# Side-chain choices for a nanobody against a DUF7574 protein

How can one binder suit a surface where aromatic rings, acidic side chains and loop backbone lie close together? Rings offer nonpolar surface to cover, while charged and polar groups need new partners if they lose contact with water. This is the problem posed by our target, a DUF7574 domain-containing protein from Actinomycetes. Every structure and binding effect described here is a prediction from computation, not a measurement.

The target sequence, possibly one domain of the protein: MRANIYFSPEKSGLSIVGELDFSDGNYCFNYTVVWQNNTTHRLYMADDAGCSCPSPFEDTAIGDLTEITTPQVLITHLNKRFAAASNPSCDLGDIGALIQKARDIGNFTIDRAA

The starting nanobody: EVQLQASGGGFVQPGGSLRLSCAASGYTFSKYMMGWFRQAPGKEREFVSAINKGDGSGTYYADSVKGRFTISRDNSKNTVYLQMNSLRAEDTATYYCAPGPALGGGGGGGGYAYWGQGTQVTVSS

Co-folded model of the target and the binder:
């Protein structure tokens, strides 16, 4: 059984950079989470939504994550999610803070291996 | 300044019970998920349980503790609890509480960014 990348990200070599909740309530969640690879410092994101039944990201493998290759990838994604949300728990300040942190710590360089 | 104080640990025989408490301050407690983690000597810290923000209706457990441990919160006391029943020797560890990753807002640490001192649980015959 693989470790849950949300509750035990370090077992997959990841750290959580931040989290935003686009849900409007206590029972449910609608997260976007940003992880950083602890070795390469590259950034990844995924969304998950649910209520009390499955754990957040229970079925999410590393291969399911979307690489944030530029800050614009994250900006576009979060703006789209915010525009689609009805009364989200996060606000524009929260979104801006996560974007700024991603800009500050992310490795966006092109890998020239092989 | 975020502060977390876990308590309620101790020595107990296998099959026994303990209730851990974690008092939190320095942030709006009810707005964030709370988690329990544990670390035995020579091992990596591992996830134990988490409870959603707000009224705490969403609860999550590691497979090794499901059915034996129950997480709860009392937002009026800024406190999260872990009721531990049917304790086993393998549950021996220092137990830590932490708020969820949304509170870390720009913090760089892996997963949960703030940790208390923890409380020691020892299960031994």
């Amino acid at each position: 059984m693989r470790a849950n990348i949300y509750f035990s990200p370090e077992k997959s070599g990841l750290s959580i950079v931040g989290e935003l909740d686009f849900s409007d309530g206590n029972y449910c969640f609608n997260y976007t989470v940003v992880w950083q690879n602890n070795t390469t410092h590259r950034l990844y994101m995924a969304d998950d939504a649910g209520c009390s039944c499955p754990s957040p990201f229970e079925d999410t493998a590393i291969g399911d994550l979307t690489e944030i290759t530029t800050p614009q990838v994250l900006i576009t994604h979060l703006n789209k999610r915010f525009a689609a949300a009805s009364n989200p728990s996060c606000d524009l300040g929260d979104i801006g803070a996560l974007i700024q942190k991603a800009r500050d710590i992310g490795n966006f360089t092109i890998d020239r291996a092989a | 300044e975020v502060q977390l104080q876990a308590s309620g640990g101790g020595f107990v025989q296998p099959g026994g019970s303990l209730r851990l408490s974690c008092a939190a301050s320095g942030y709006t407690f009810s707005k964030y998920m709370m988690g329990w983690f544990r670390q035995a000597p020579g091992k990596e810290r591992e996830f134990v349980s988490a409870i959603n923000k707000g009224d705490g209706s969403g609860t999550y457990y590691a497979d090794s503790v499901k059915g034996r441990f129950t997480i709860s919160r009392d937002n009026s006391k800024n406190t999260v609890y872990l009721q531990m029943n049917s304790l086993r020797a393998e549950d021996t560890a220092t137990y830590y509480c932490a708020p969820g990753p949304a509170l870390g807002g720009g913090g760089g640490g892996g997963g949960y960014a703030y940790w208390g001192q923890g409380t020691q649980v020892t299960v031994s015959s």

Residues are numbered sequentially along each chain, without an antibody numbering scheme. At the start, the binder's M33, F47, A50 and Y60 surround target F7, with M33 also touching target Y6. Binder K53 forms a salt bridge with target D21 and a hydrogen bond with target S89. In CDR3, P101 rests against target Y6, I16 and E19.

Each variant makes one replacement in the binder and is compared with the running best, initially this starting design.

## G54K

What happens when CDR2 glycine 54 becomes lysine? The replacement is predicted to strengthen binding. The glycine has no steady contact with the target, whereas the lysine hydrogen-bonds to the backbone of target D24 and lies against target G25. Binder M33 loses touch with target F7, but reaching this loop apparently outweighs that loss. G54K is carried forward.

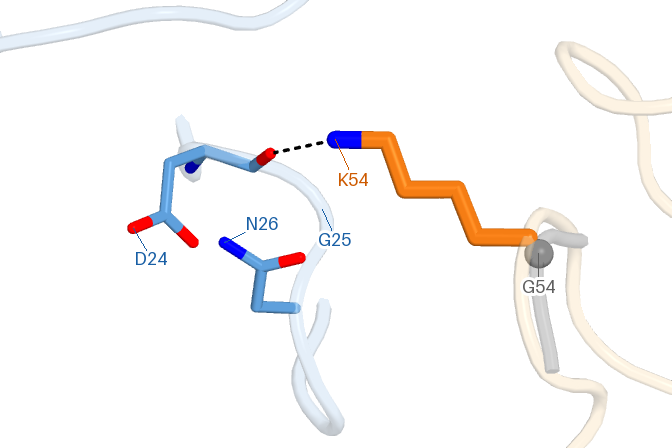
G54K beside target D24, G25 and N26, with the old side chain in gray, the new one in orange and target residues in blue. These views use one predicted model apiece and draw its polar contacts as dashes; the discussion ignores those that don't recur across predictions.

## K53R

How does arginine compare with lysine at the neighboring CDR2 position? Predicted binding is weaker with K53R. Arginine preserves the salt bridge to target D21 and the hydrogen bond to target S89, but trades contact with target G25 for packing against D21. Its broad, flat tip may fit less well here despite carrying the same charge. K53 stays.

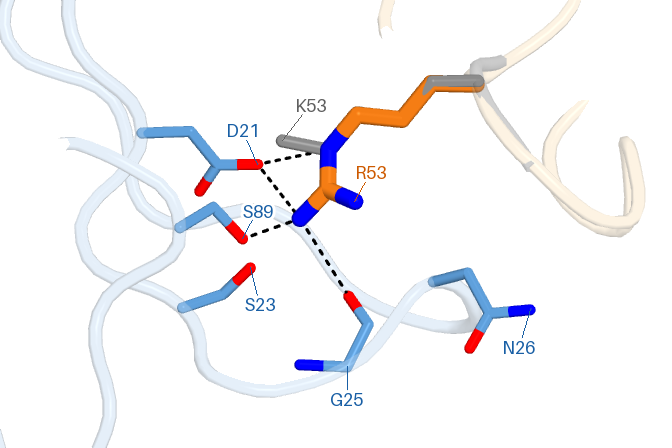
K53R with target D21, G25 and S89.

## G105R

What does an arginine do in the glycine-rich stretch of CDR3? G105R is predicted to weaken binding. The glycine only grazes target V17 and K101, while the arginine forms a salt bridge with target D94, and binder M33 regains target F7. These gains do not explain the result, though an exposed salt bridge often earns little because water already satisfies both charges. The variant is dropped.

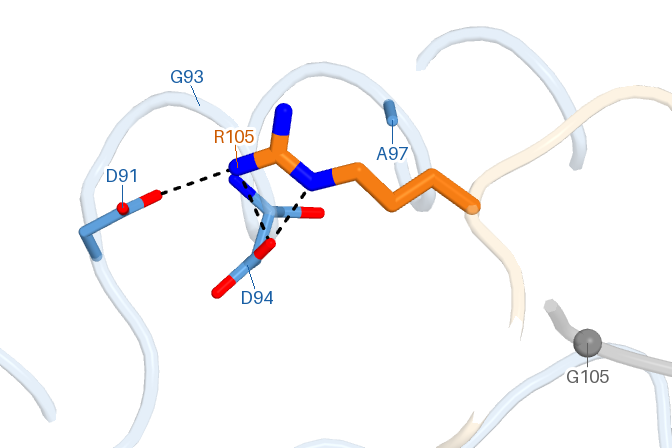
G105R near target D91, D94 and A97, with the old binder overlaid on the new pose.

## M33N

What if the methionine in CDR1 becomes a shorter, polar asparagine? Predicted binding is about the same with M33N. Packing against target Y6 gives way to a hydrogen bond with target Y31, while binder K53 loses its bond to target S89. The gains and losses seem to cancel, and the running best keeps M33.

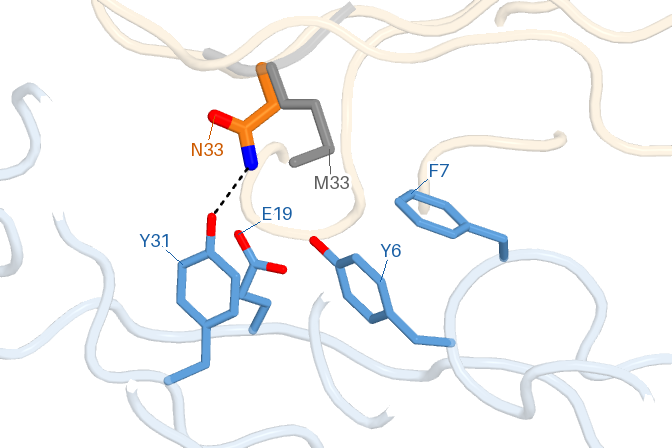
M33N among target Y6, F7, E19 and Y31.

## A50V

How does valine fare in place of the CDR2 alanine? A50V is predicted to weaken binding sharply. Both residues touch target F7, but with valine, binder K53 and K54 lose their hydrogen bonds to target S89 and D24, and binder S57 leaves target Y27. The extra bulk probably pushes CDR2 out of place, so A50 is retained.

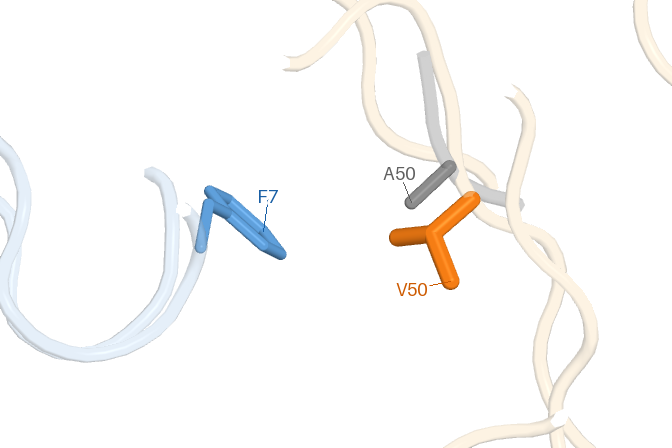
A50V next to target F7.

## D55V

What follows from exchanging a CDR2 aspartate for valine? With D55V, predicted binding is weaker. The aspartate only brushes target Y27, and the valine finds no lasting partner. Yet the hydrogen bonds from binder K53 to target S89 and from binder K54 to target D24 both disappear. Aspartate often stabilizes turns, so it may help hold these neighbors in position. D55 stays.

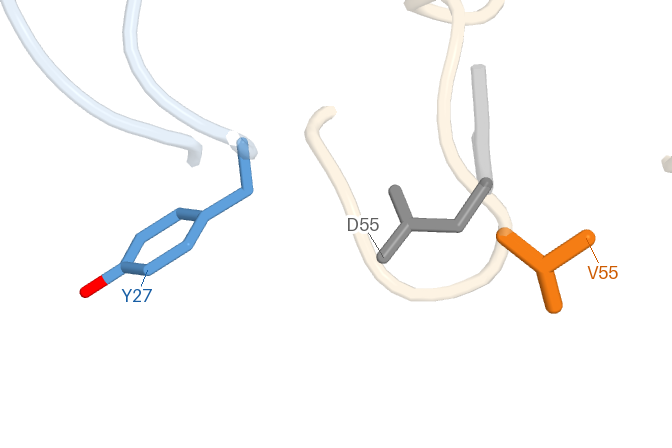
D55V near target Y27.

## K54Y

What does tyrosine do in place of the new CDR2 lysine? K54Y leaves predicted binding essentially unchanged. The ring still lies against target G25, but the hydrogen bond to the backbone of target D24 is gone. Since both lysine and tyrosine serve, covering this loop may matter more than the charge or that particular bond. The running best keeps K54.

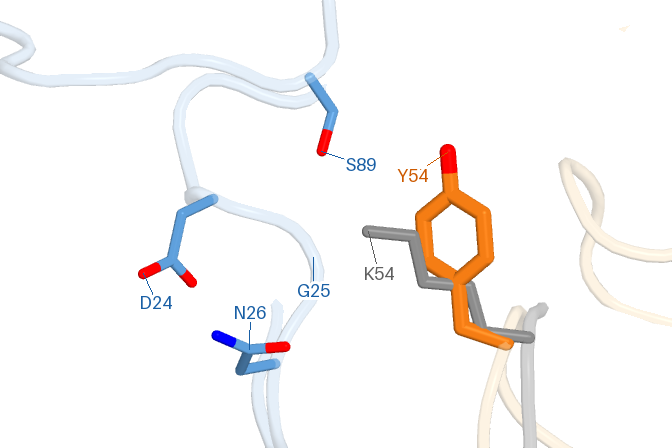
K54Y with target D24, G25, N26 and S89.

## N52L

What happens when the CDR2 asparagine becomes a nonpolar residue of similar size? Predicted binding is stronger with N52L. Asparagine lightly touches target Y27 and Y31, and leucine extends this light contact to target C28 and F29. Elsewhere, binder M33 regains target F7, binder K54 moves from target G25 to N26, and binder Y112 hydrogen-bonds to the backbone of target Y6.

Leucine plausibly suits these aromatic surroundings better than an amide that needs polar partners. N52L joins G54K in the running best.

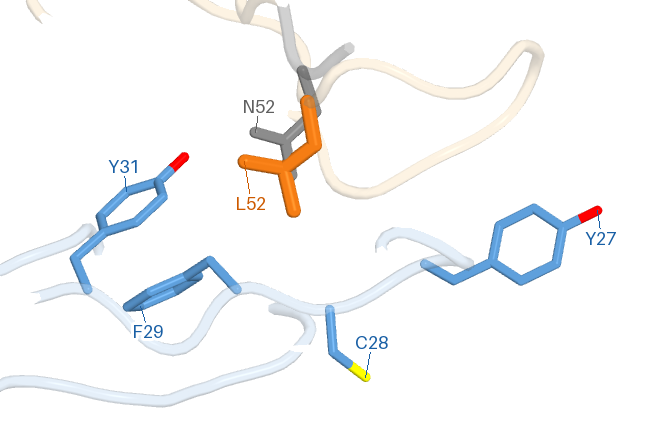
N52L among target Y27, C28, F29 and Y31.

## L52W

How does tryptophan compare with leucine at the same position? L52W is predicted to weaken binding greatly. Where leucine makes only light contacts, the large ring presses against target F7, F29, S55 and P56, and the binder settles into a different position. Binder Y60 loses target S52 and P56, and binder K53 loses target G25. Tryptophan seems to win its contacts by displacing its neighbors, so L52 stays.

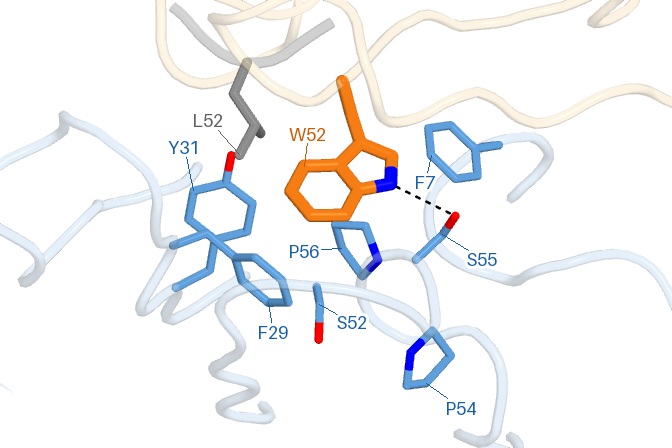
L52W with target F7, F29, S55 and P56.

## M33K

What if CDR1 position 33 carries a lysine? Predicted binding is far weaker with M33K. Methionine lies against target Y6 and F7, but lysine yields no reliable model of the complex, so its contacts cannot be read. Because neutral asparagine is tolerated here, the likely difficulty is burying a charge among the rings. M33 is kept.

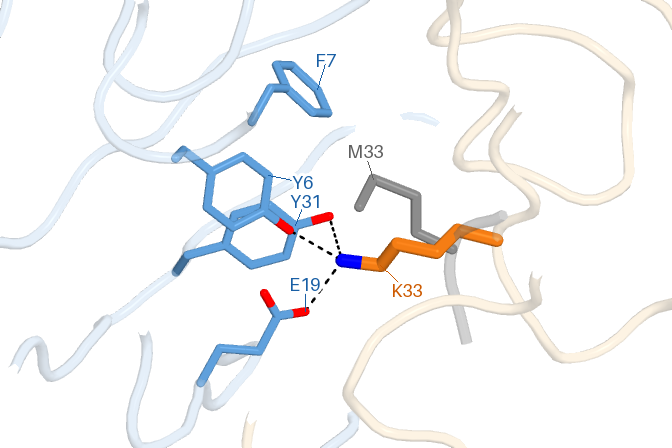
M33K shown with target Y6, F7, E19 and Y31.

## G110M

What does methionine do in place of a glycine late in CDR3? G110M has little effect on predicted binding. The glycine skims target S15 and I16, whereas the methionine reaches target F7. Meanwhile, binder M33 moves from F7 to target Y31, binder K54 loses target N26, and binder Y112 loses its bond to target Y6. This looks like an even exchange of contacts, and G110 remains.

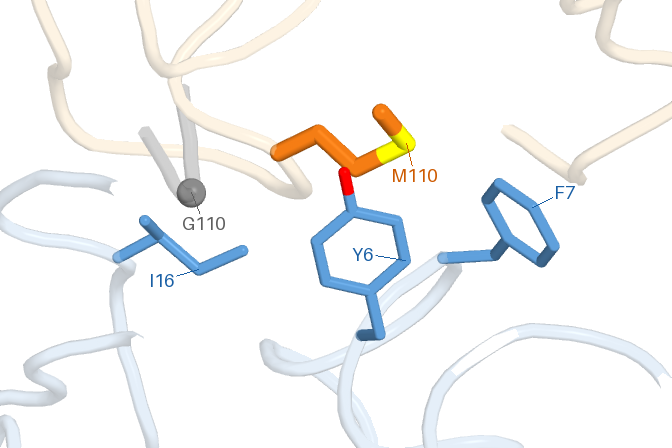
G110M near target Y6, F7 and I16, with the old binder overlaid on the new pose.

## Y112H

How does histidine fare in place of this CDR3 tyrosine? Predicted binding holds roughly steady with Y112H. The tyrosine touches target F7 and hydrogen-bonds to the backbone of target Y6, while the histidine has no persistent target contact. Binder M33 again moves from target F7 to Y31. The tyrosine's contacts apparently contribute little, but with no gain from changing it, Y112 stays.

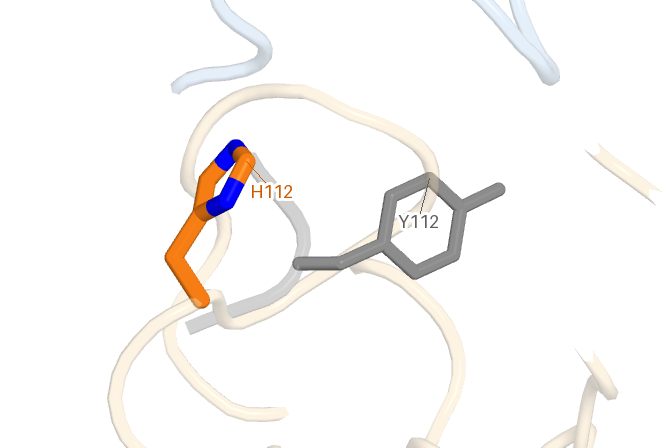
Y112H with the old binder overlaid on the new pose and no target residue near enough to draw.

## G105Q

What happens with glutamine at CDR3 position 105? G105Q is predicted to strengthen binding. The glycine has no stable contact in the running best, whereas the glutamine lies against target G18 and hydrogen-bonds to the backbone of target E19. In the binder's framework, E44 now touches target K11 and the backbone of R45 bonds to it. Binder D55 also gains contact with target N26.

An amide can donate and accept hydrogen bonds, which probably suits this target strand. Arginine, tried before N52L was adopted, engages target D94 instead, so length alone seems insufficient. G105Q is carried forward.

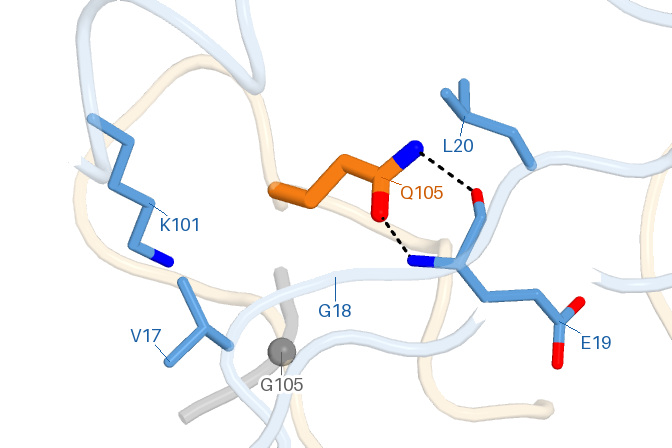
G105Q beside target G18, E19 and L20, with the old binder overlaid on the new pose.

## A50P

What does proline do at CDR2 position 50? With A50P, predicted binding is weaker. Like alanine, proline touches target F7, but its neighbors rearrange. Binder K53 gives up target G25 and S89 for Y27 and the backbone of C28, binder L52 gains target P56, and binder E44 loses target K11. As with valine, a larger residue appears to disturb CDR2, so A50 is kept.

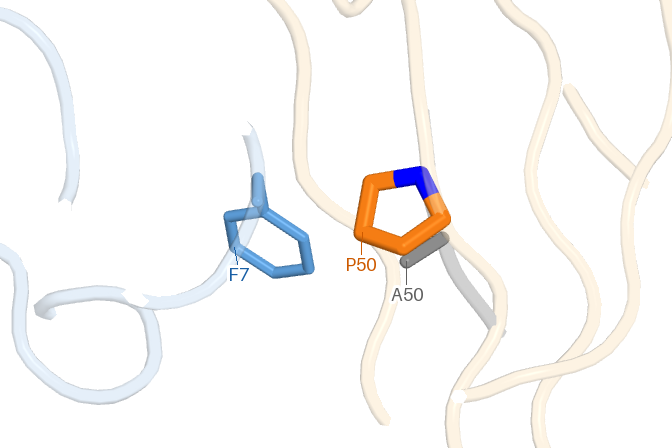
A50P next to target F7.

## P101A

What if the CDR3 proline becomes alanine? P101A is predicted to weaken binding substantially. Proline contacts target Y6, I16 and E19, but alanine retains only I16, and the binder sits differently. Although binder Y60 gains target F7, binder M33 loses it, and binder E44 and R45 both lose target K11. The proline ring probably both fills this space and stiffens the loop. P101 stays.

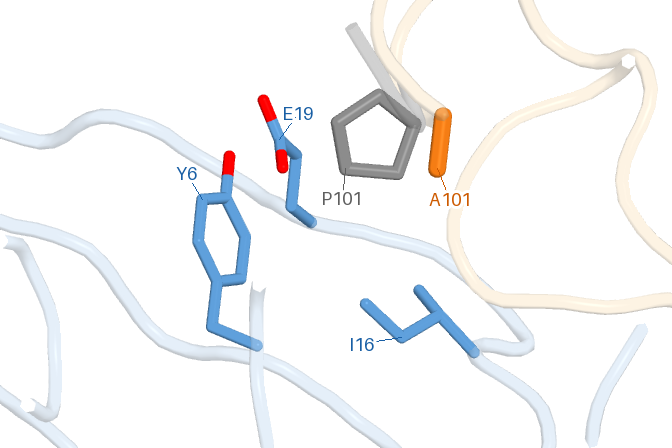
P101A with target Y6, I16 and E19.

## A50K

How does lysine fare at position 50 in CDR2? Predicted binding is much weaker with A50K. Alanine sits against target F7, whereas the lysine variant cannot be placed on the target with confidence. Together with valine and proline, this suggests there is little spare room, and a buried charge may add to the cost. The variant is discarded.

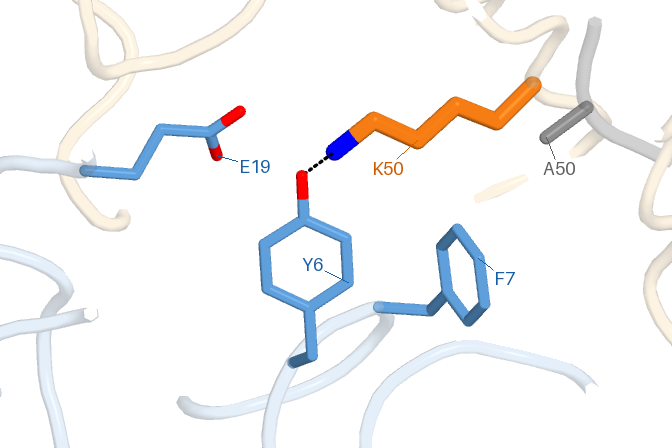
A50K shown with target Y6, F7 and E19.

## What this target wants from a binder

The best design overall carries N52L, G54K and G105Q. Its predicted binding is far stronger than that of the starting nanobody, and its interface is modelled with confidence.

The final sequence: EVQLQASGGGFVQPGGSLRLSCAASGYTFSKYMMGWFRQAPGKEREFVSAILKKDGSGTYYADSVKGRFTISRDNSKNTVYLQMNSLRAEDTATYYCAPGPALGQGGGGGGYAYWGQGTQVTVSS

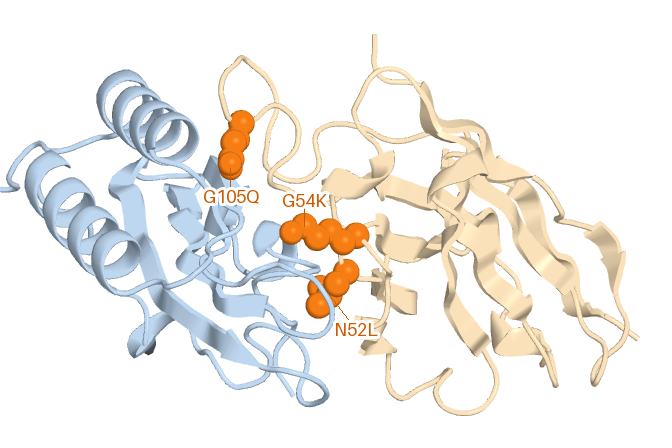
The final complex, with the target in pale blue, the binder in pale orange and the side chains that differ from the start as orange spheres.

Around target Y6 and F7, the predictions favor a close, uncharged fit: alanine at binder position 50, proline at 101, and a neutral residue such as methionine or asparagine at 33. Binder F47 also contacts target F7, and binder Y60 covers target F29 and the loop from S52 to P56, though neither is varied here.

In CDR2, they favor a medium-sized nonpolar residue at 52, lysine at 53 to pair with target D21, lysine or tyrosine at 54 to cover the nearby target loop, and aspartate at 55. In CDR3, they favor glutamine at 105, which meets the backbone of target E19. Binder positions 110 and 112 tolerate the replacements tried.

The predictions argue against extra bulk at binder position 50, tryptophan at 52, lysine at 33, arginine at 53 or 105, valine at 55 and alanine at 101. Throughout, they tend to favor a new contact when it leaves the rest of the interface largely in place.